Editing a minibinder against ribosomal protein uL23

The target is large ribosomal subunit protein uL23 from the Microgenomates group.

Target sequence: METSQILTRPIISEKSLNQAALGWYTFAVATQARKPEIKKAVEETFGVKVLAVKTMIVKGKKRRVGRRQRLITTSPWKKALVKLPTEQKIDLFEVKK

Starting binder sequence: SRELRRRFNRLMRMLKREAEKLKRKSEEYYKMIMREAKKLEKEPSMENINIIMYLLMFIKFML

Here is the predicted structure of the unmutated complex.
């Protein structure tokens, strides 16, 4: 699977910021992405070293939509927590090349 | 430590610079990032360095 297709988006929330303080960075990833692929994608996309990856599936929720109250299930998605070292190189932003 | 403070200050300047680029695309995200930066500025710490790095990665992805 292509590296550019593995990372769906970073996630910013009060919880994810608290986890980032501890060095755990949260991303939404493709549901079929495996830990080695996620590690490689983060390292290549941001030019950082990844120490560990944890993944979990966030289940879809049932909700009612429309006037007829039809029941739908929102799509499940995969969350990845990525551990970065505190002595990370930051030249990806300063050099920009 | 002196080295920690230097790294923190450099990252904070970078965060503010990159957030300005995001302002044209989304003032809402710009304001959120600047609010978090103001909180982080109060204490140069390793935890806050990690948060700055996270916010920079968010900006890079959004740009």
């Amino acid at each position: 699977m292509e590296t550019s297709q593995i990372l769906t988006r970073p996630i910013i929330s009060e919880k994810s910021l608290n986890q980032a303080a501890l060095g755990w960075y949260t991303f939404a990833v493709a549901t079929q992405a495996r830990k080695p692929e996620i590690k490689k994608a983060v390292e290549e996309t941001f030019g950082v070293k990844v120490l560990a990856v944890k993944t979990m599936i966030v289940k879809g929720k049932k909700r009612r939509v429309g006037r007829r109250q039809r029941l739908i299930t929102t799509s499940p998605w995969k969350k990845a927590l990525v551990k970065l070292p505190t002595e990370q190189k930051i030249d990806l932003f300063e050099v920009k090349k | 430590s002196r080295e920690l403070r230097r790294r923190f200050n450099r990252l904070m300047r970078m965060l503010k610079r990159e957030a300005e680029k995001l302002k044209r695309k989304s003032e809402e995200y710009y304001k959120m990032i600047m609010r978090e930066a103001k909180k982080l500025e109060k204490e140069p710490s390793m935890e806050n360095i990690n948060i700055i790095m996270y916010l920079l990665m968010f900006i890079k992805f959004m740009l």

All structures and binding outcomes described here are computed, and none has been measured.

1. Is M32E/L56P a neutral change as far as binding goes? No, it is predicted to be highly detrimental. In the starting design, binder M32 in helix 2 rests against target I12, and binder L56 in helix 3 against target F93. The variant cannot be placed reliably on the target. Proline probably disrupts the main binding helix, and glutamate brings a charge to a hydrophobic contact, so either edit could be responsible. The starting design remains the current lead.

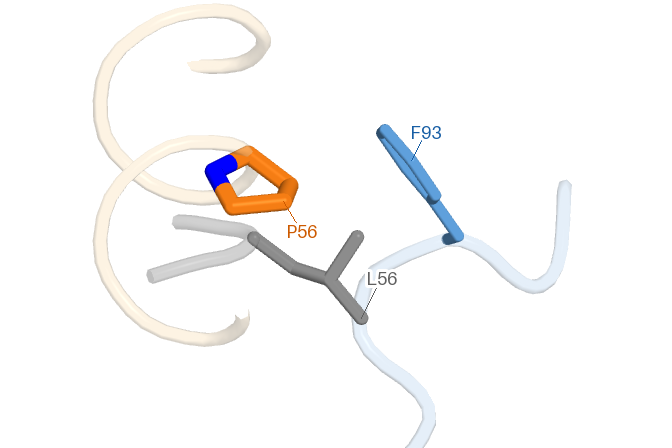
L56P is shown beside target F93, with the old side chain in gray, the new one in orange and the target in blue. Here and below, any dashes link polar atoms that lie close in one sampled model; only those that persist from model to model count as bonds in the text.

2. Good or bad for binding: R17G/F61Q? Very bad, according to the prediction, which yields no trustworthy bound arrangement. Binder R17 in helix 1 has no stable contact to lose, whereas F61 in helix 3 nestles among target L7, T8, R9, P10 and F46. Polar glutamine is likely a poor substitute for a ring in this largely nonpolar site, though glycine may also destabilize helix 1.

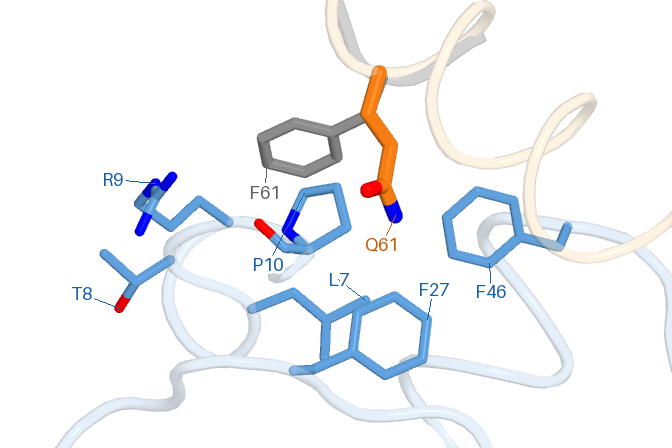
F61Q is overlaid on the current lead's pose, among target L7, T8, R9, P10, F27 and F46.

3. Does the R10H/E47L variant hold on to the target more tightly? Seemingly not; its predicted grip loosens. Binder R10 in helix 1 only grazes target I90, and histidine makes no lasting contact. In helix 3, leucine at position 47 leans on target A21 just as glutamate does. These small differences do not explain the loss.

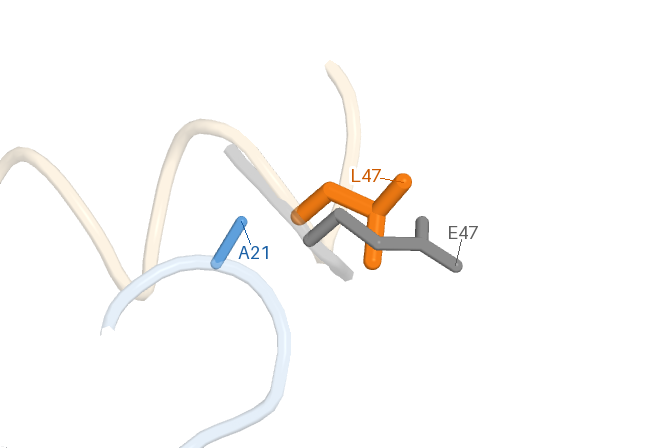
E47L is shown next to target A21.

4. Does M46Q strengthen or weaken the complex with the target? It does neither in the prediction. Binder M46, near the start of helix 3, lies against target T86. Glutamine keeps that contact and adds a hydrogen bond to the T86 backbone. The bond may simply replace one that glutamine would otherwise make with water, leaving little net gain. The edit is not kept.

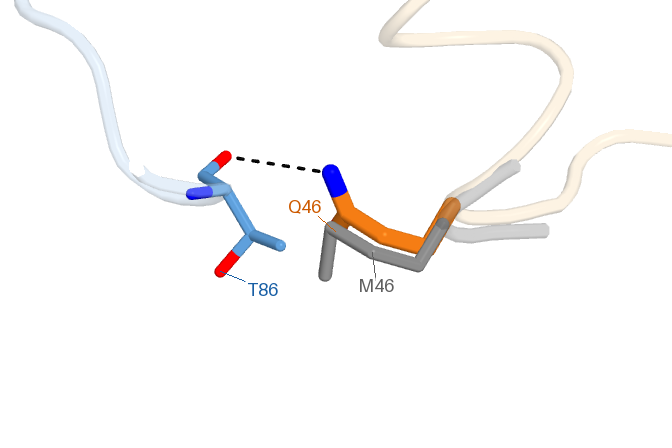
M46Q is shown next to target T86.

5. Is K31R a neutral change as far as binding goes? Yes, it is computed to be neutral. Neither lysine nor arginine at this position in binder helix 2 engages the target consistently, and the swap preserves the positive charge, so the interface has little reason to respond. The current lead keeps K31.

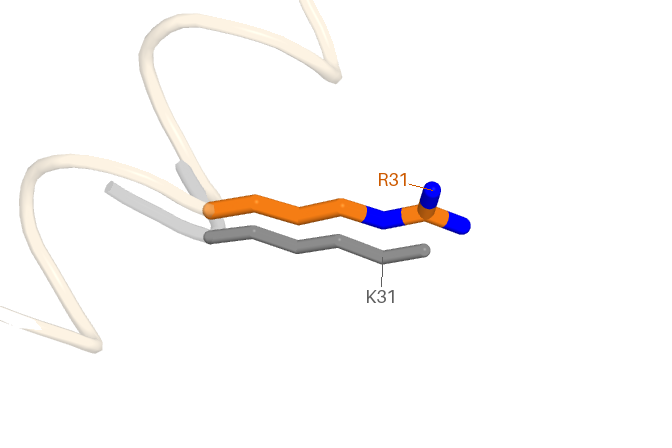
K31R is shown with no target residue near enough to draw.

6. Good or bad for binding: R7L/R17Y? Neither good nor bad, as modelled. Binder R7 in helix 1 hydrogen-bonds to the backbone of target T86 and Q88 and lies along E87. Leucine gives all of this up, while binder position 17 stays out of the interface. The arginine's bonds therefore appear dispensable. Neither edit is carried forward.

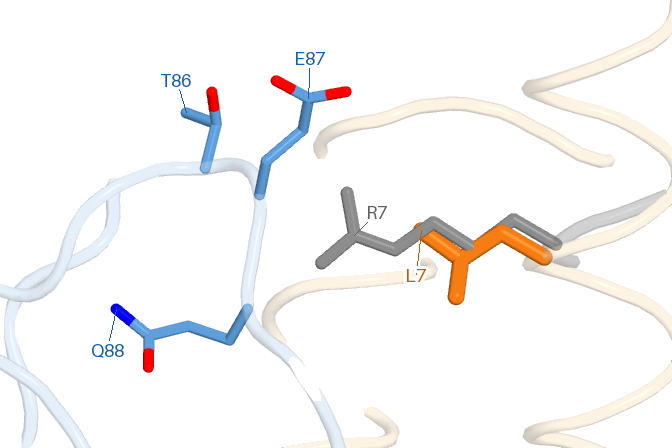
R7L is shown with target T86, E87 and Q88.

7. Does the R7Y/E36K variant hold on to the target more tightly? Seemingly not; its modelled grip loosens. Tyrosine loses the hydrogen bonds of binder R7 and merely brushes target Q88, K89 and I90. In binder helix 2, K36 retains the contact with target L17 and gains a salt bridge to target E14. Since trial 6 tolerates losing R7, the cost may come from introducing tyrosine or from reversing the charge at position 36. A new salt bridge is no guarantee of improvement.

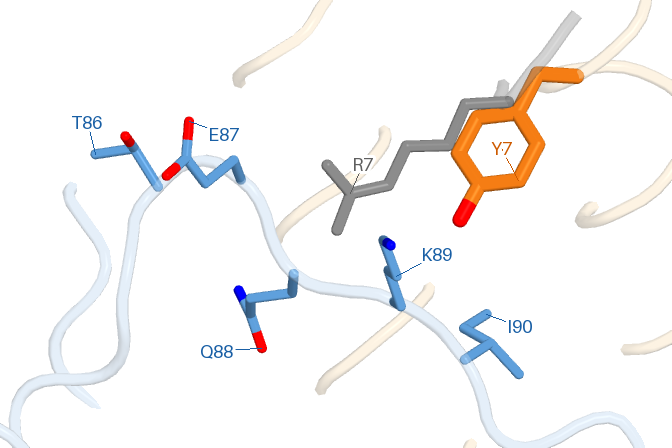
R7Y is shown with target T86, E87, Q88, K89 and I90.

8. Does E18R/F58W strengthen or weaken the complex with the target? It is predicted to weaken it. Binder position 18 in helix 1 skims target F93 and K96 as glutamate, and F93 and V95 as arginine. In binder helix 3, W58 meets target P10 and I12, as F58 does. The larger ring finds no new partner and may fit less comfortably, but its effect cannot be separated from the charge reversal.

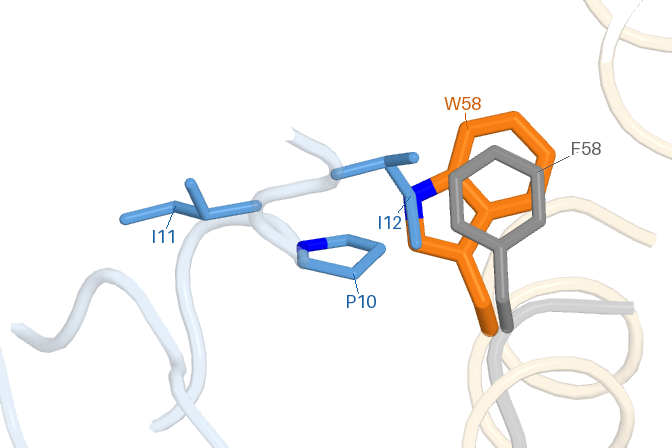
F58W is shown against target P10, I11 and I12.

9. Is L55I a neutral change as far as binding goes? Yes, the prediction is neutral. Binder L55 in helix 3 is in faint contact with target I12 and L17. Isoleucine settles more firmly on L17, and neighboring binder Y54 gains packing against target T26. Rearranging a hydrophobic side chain of the same size seems to offer little here, and L55 stays.

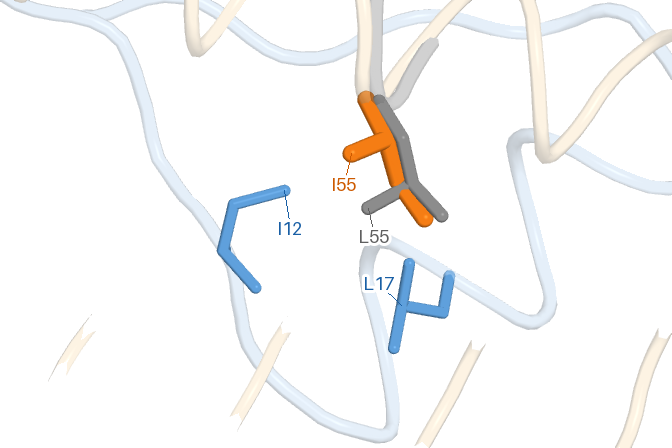
L55I is shown with target I12 and L17.

10. Good or bad for binding: N50M/L56I? Neither, by the computed result. In binder helix 3, methionine gives up the hydrogen bond from N50 to the backbone of target A21, but spreads across target A21, Y25, L84 and T86 and keeps its own backbone bond to Y25. Isoleucine at 56 loses target F93. Elsewhere, binder L55 gains target L17 and binder K60 loses target F46. The gains and losses may cancel, and the pair is not adopted.

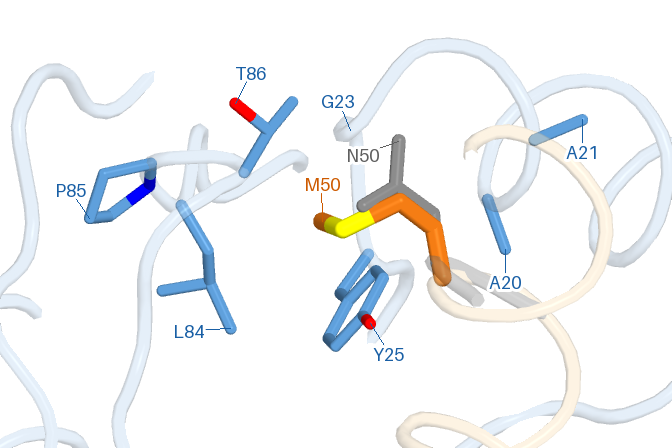
N50M is shown among target residues including A21, Y25, L84 and T86.

11. Does the R10Q/Y54M variant hold on to the target more tightly? Seemingly not; its predicted grip stays similar. Binder Y54, midway along helix 3, hydrogen-bonds to the backbone of target I11 and T26 and touches I12, S16, L17, A20 and Y25. Methionine lacks those bonds but fits against target P10, I12, A20 and Y25, which suggests that nonpolar bulk can stand in for them. R10Q removes only a glancing contact with target I90. The current lead is unchanged.

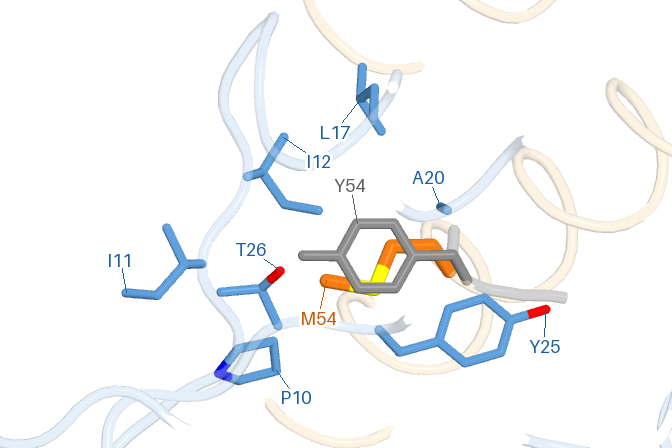
Y54M is shown with target P10, I11, I12, L17, A20, Y25 and T26.

12. Does N50L/F61M strengthen or weaken the complex with the target? It weakens it greatly in the prediction, leaving no dependable structure of the complex. Leucine cannot make the side-chain hydrogen bond from binder N50 to target A21, and methionine removes the ring lodged between target L7 to P10 and F46. Trial 10 tolerates a nonpolar residue at 50, so suspicion falls on F61M. That site may need the shape of a ring as well as hydrophobicity.

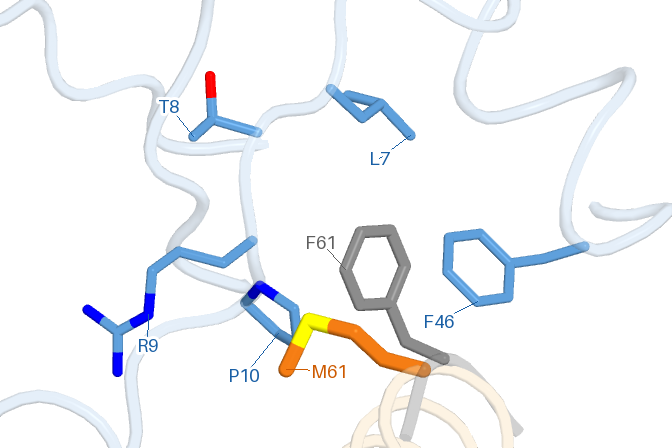
F61M is overlaid on the current lead's pose, with target L7, T8, R9, P10 and F46.

13. Is M53I/Y54F a neutral change as far as binding goes? No, it is predicted to be beneficial. In binder helix 3, M53 only skirts target Y25, Q88, K89 and I90, while isoleucine sits firmly on Y25. Binder F54 sheds the tyrosine's hydrogen bonds and lies against target P10, I11, L17, A20, Y25 and T26. A plain ring may fill this mostly nonpolar hollow without the cost of burying a hydroxyl, although either edit could supply the gain. This variant becomes the current lead.

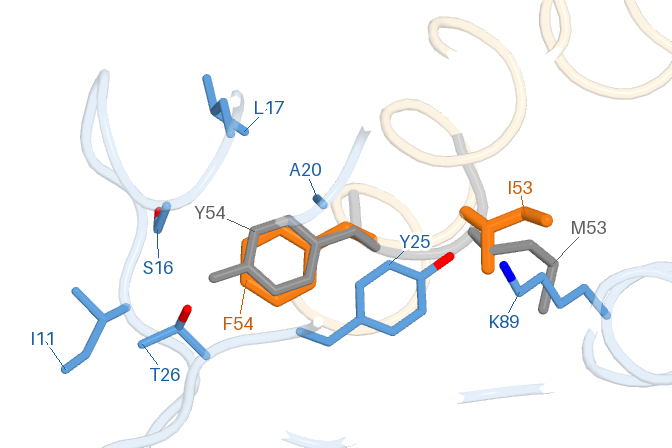
M53I/Y54F is shown with target I11, S16, L17, A20, Y25, T26 and K89.

14. Good or bad for binding: E36I? Good, as modelled. Binder position 36 in helix 2 rests on target L17 before and after, so the partner is the same and the chemistry differs. A branched hydrocarbon probably suits that leucine better than a carboxylate, which prefers to stay in water. As the only edit, E36I earns the credit and joins the current lead.

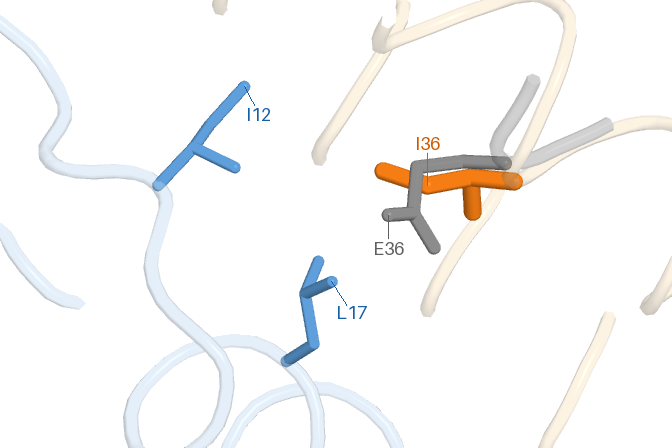
E36I is shown with target I12 and L17.

15. Does the E28R/L63Q variant hold on to the target more tightly? Seemingly yes, going by the prediction. Binder position 28 in helix 2 has no regular partner in either form. At the binder's C-terminus, glutamine lightly touches target F93, where leucine has no steady contact. Nearby, binder I59 now reaches target F93 and binder K60 hydrogen-bonds to the backbone of target L92, while binder R10 loses a salt bridge to target E94. The benefit may be indirect, through better seating of the end of helix 3. Both edits enter the current lead.

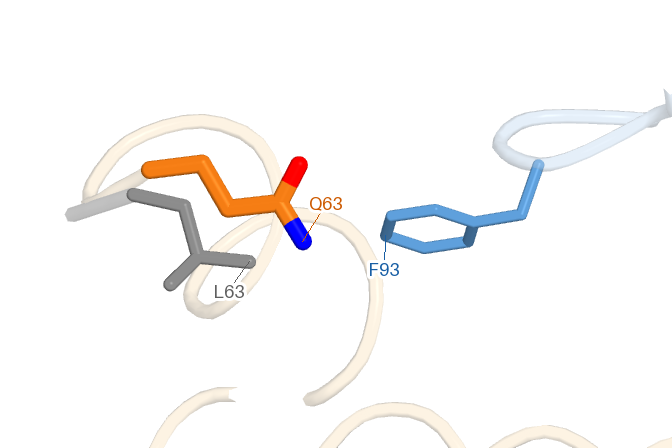
L63Q is shown beside target F93.

16. Does F54V/F58Y strengthen or weaken the complex with the target? It is computed to weaken it severely. In the current lead, F54 contacts target P10, I11, A20 and Y25; valine reaches only the last two. Binder Y58 keeps target P10 and I12, adds Y25 and F27, and hydrogen-bonds to the T26 backbone. The binder shifts, gaining some packing elsewhere but losing the hydrogen bonds from its R7 and N50 to target Q88 and A21. Valine probably underfills the hollow, and tyrosine may help draw the helix out of place.

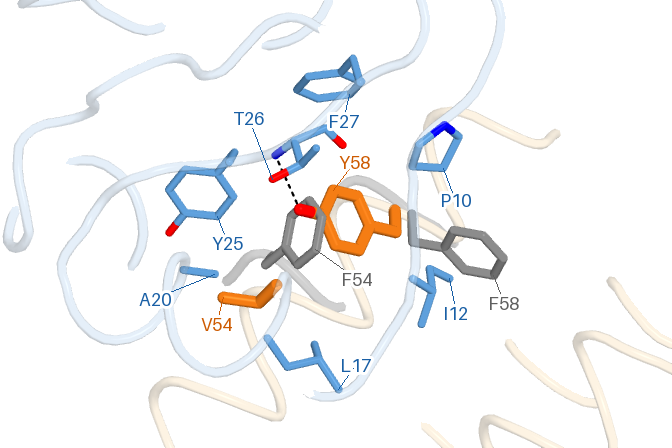
F54V/F58Y is shown with target P10, I12, L17, A20, Y25, T26 and F27.

17. Is F54A/F61L a neutral change as far as binding goes? No, it is expected to be very detrimental. Of the target residues around binder F54, alanine retains only Y25. Leucine at 61 keeps target P10 and F46 and adds F27, but lets go of L7, T8 and R9. Binder Y29, I51 and M57 also lose their respective contacts with target R9, A20 and L84. Shrinking both rings likely leaves gaps beneath helix 3, though each edit's share is unknown.

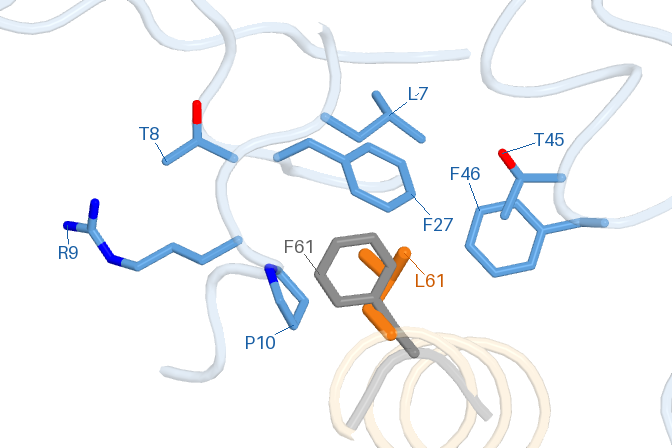
F61L is shown among target L7, T8, R9, P10, F27, T45 and F46.

18. Good or bad for binding: M14L? Neither good nor bad in the prediction. In the current lead, M14 in helix 1 presses against target F93, which the shorter leucine scarcely reaches. The contact seems to matter little, perhaps because binder L56, I59 and K60 also cover that ring. M14 is retained.

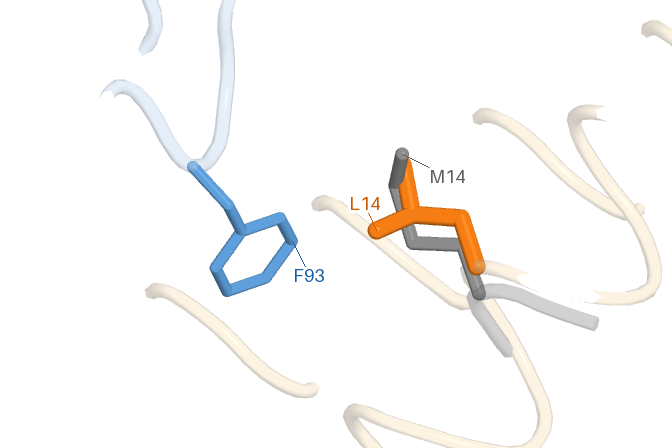
M14L is shown beside target F93.

19. Does the I51L/K60F variant hold on to the target more tightly? Seemingly not; its computed grip loosens. In binder helix 3, L51 keeps target A20 and A21 and adds L17. Phenylalanine at 60 still meets target F46 and F93, but forfeits lysine's packing and backbone hydrogen bond with L92. Binder E18, Y29 and I36 also part from target F93, R9 and L17, respectively. Lysine's flexible stem and polar tip may suit this site better than a rigid ring, though I51L could contribute.

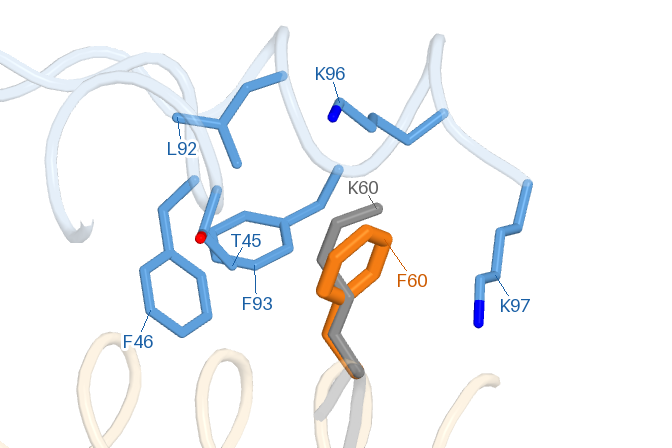
K60F is shown with target T45, F46, L92, F93, K96 and K97.

The best design overall is the one from trial 15, which carries E28R/E36I/M53I/Y54F/L63Q and is predicted to bind far better than the starting design.

Final binder sequence: SRELRRRFNRLMRMLKREAEKLKRKSERYYKMIMRIAKKLEKEPSMENINIIIFLLMFIKFMQ

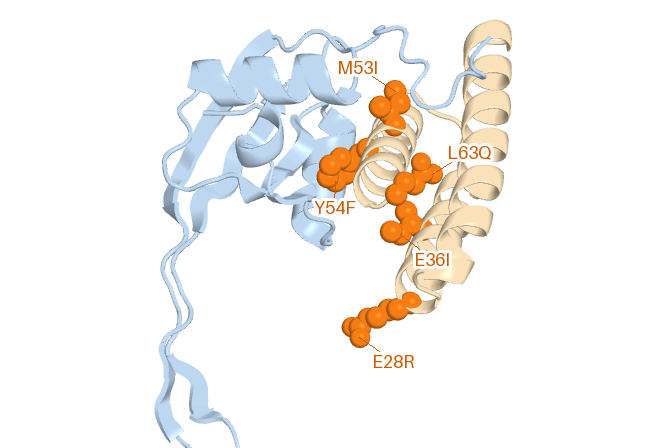
The final complex is shown with the target in pale blue, the binder in pale orange and the side chains that differ from the start as orange spheres.

The predictions favor a binder that lays a largely hydrophobic helix 3 across this target. Binder F54 lies among target P10, I11, A20 and Y25, binder F58 covers target P10 and I12, and binder F61 sits between target L7 to P10 and F46. Position 54 appears to need bulk: phenylalanine, tyrosine and methionine are all accommodated, while valine and alanine accompany large losses. Every variant that replaces F58 or F61 fares worse, and far worse for F61, although each carries a second edit.

Around this core, the predictions favor isoleucine over glutamate at binder position 36, against target L17. They also favor binder I53 together with F54, and R28 together with Q63. Binder M57, which spans target Y25, F46 and L84, is central but untested, and binder K60 seems worth keeping for its bond to the backbone of target L92. Binder positions 14, 31, 46 and 55 tolerate the substitutions tried.

The changes to avoid, on these predictions, are proline within helix 3, small side chains at 54, and loss of the ring at 61. Extra hydrogen bonds or salt bridges at the rim are no dependable route to tighter predicted binding; well-fitted nonpolar side chains appear to count for more.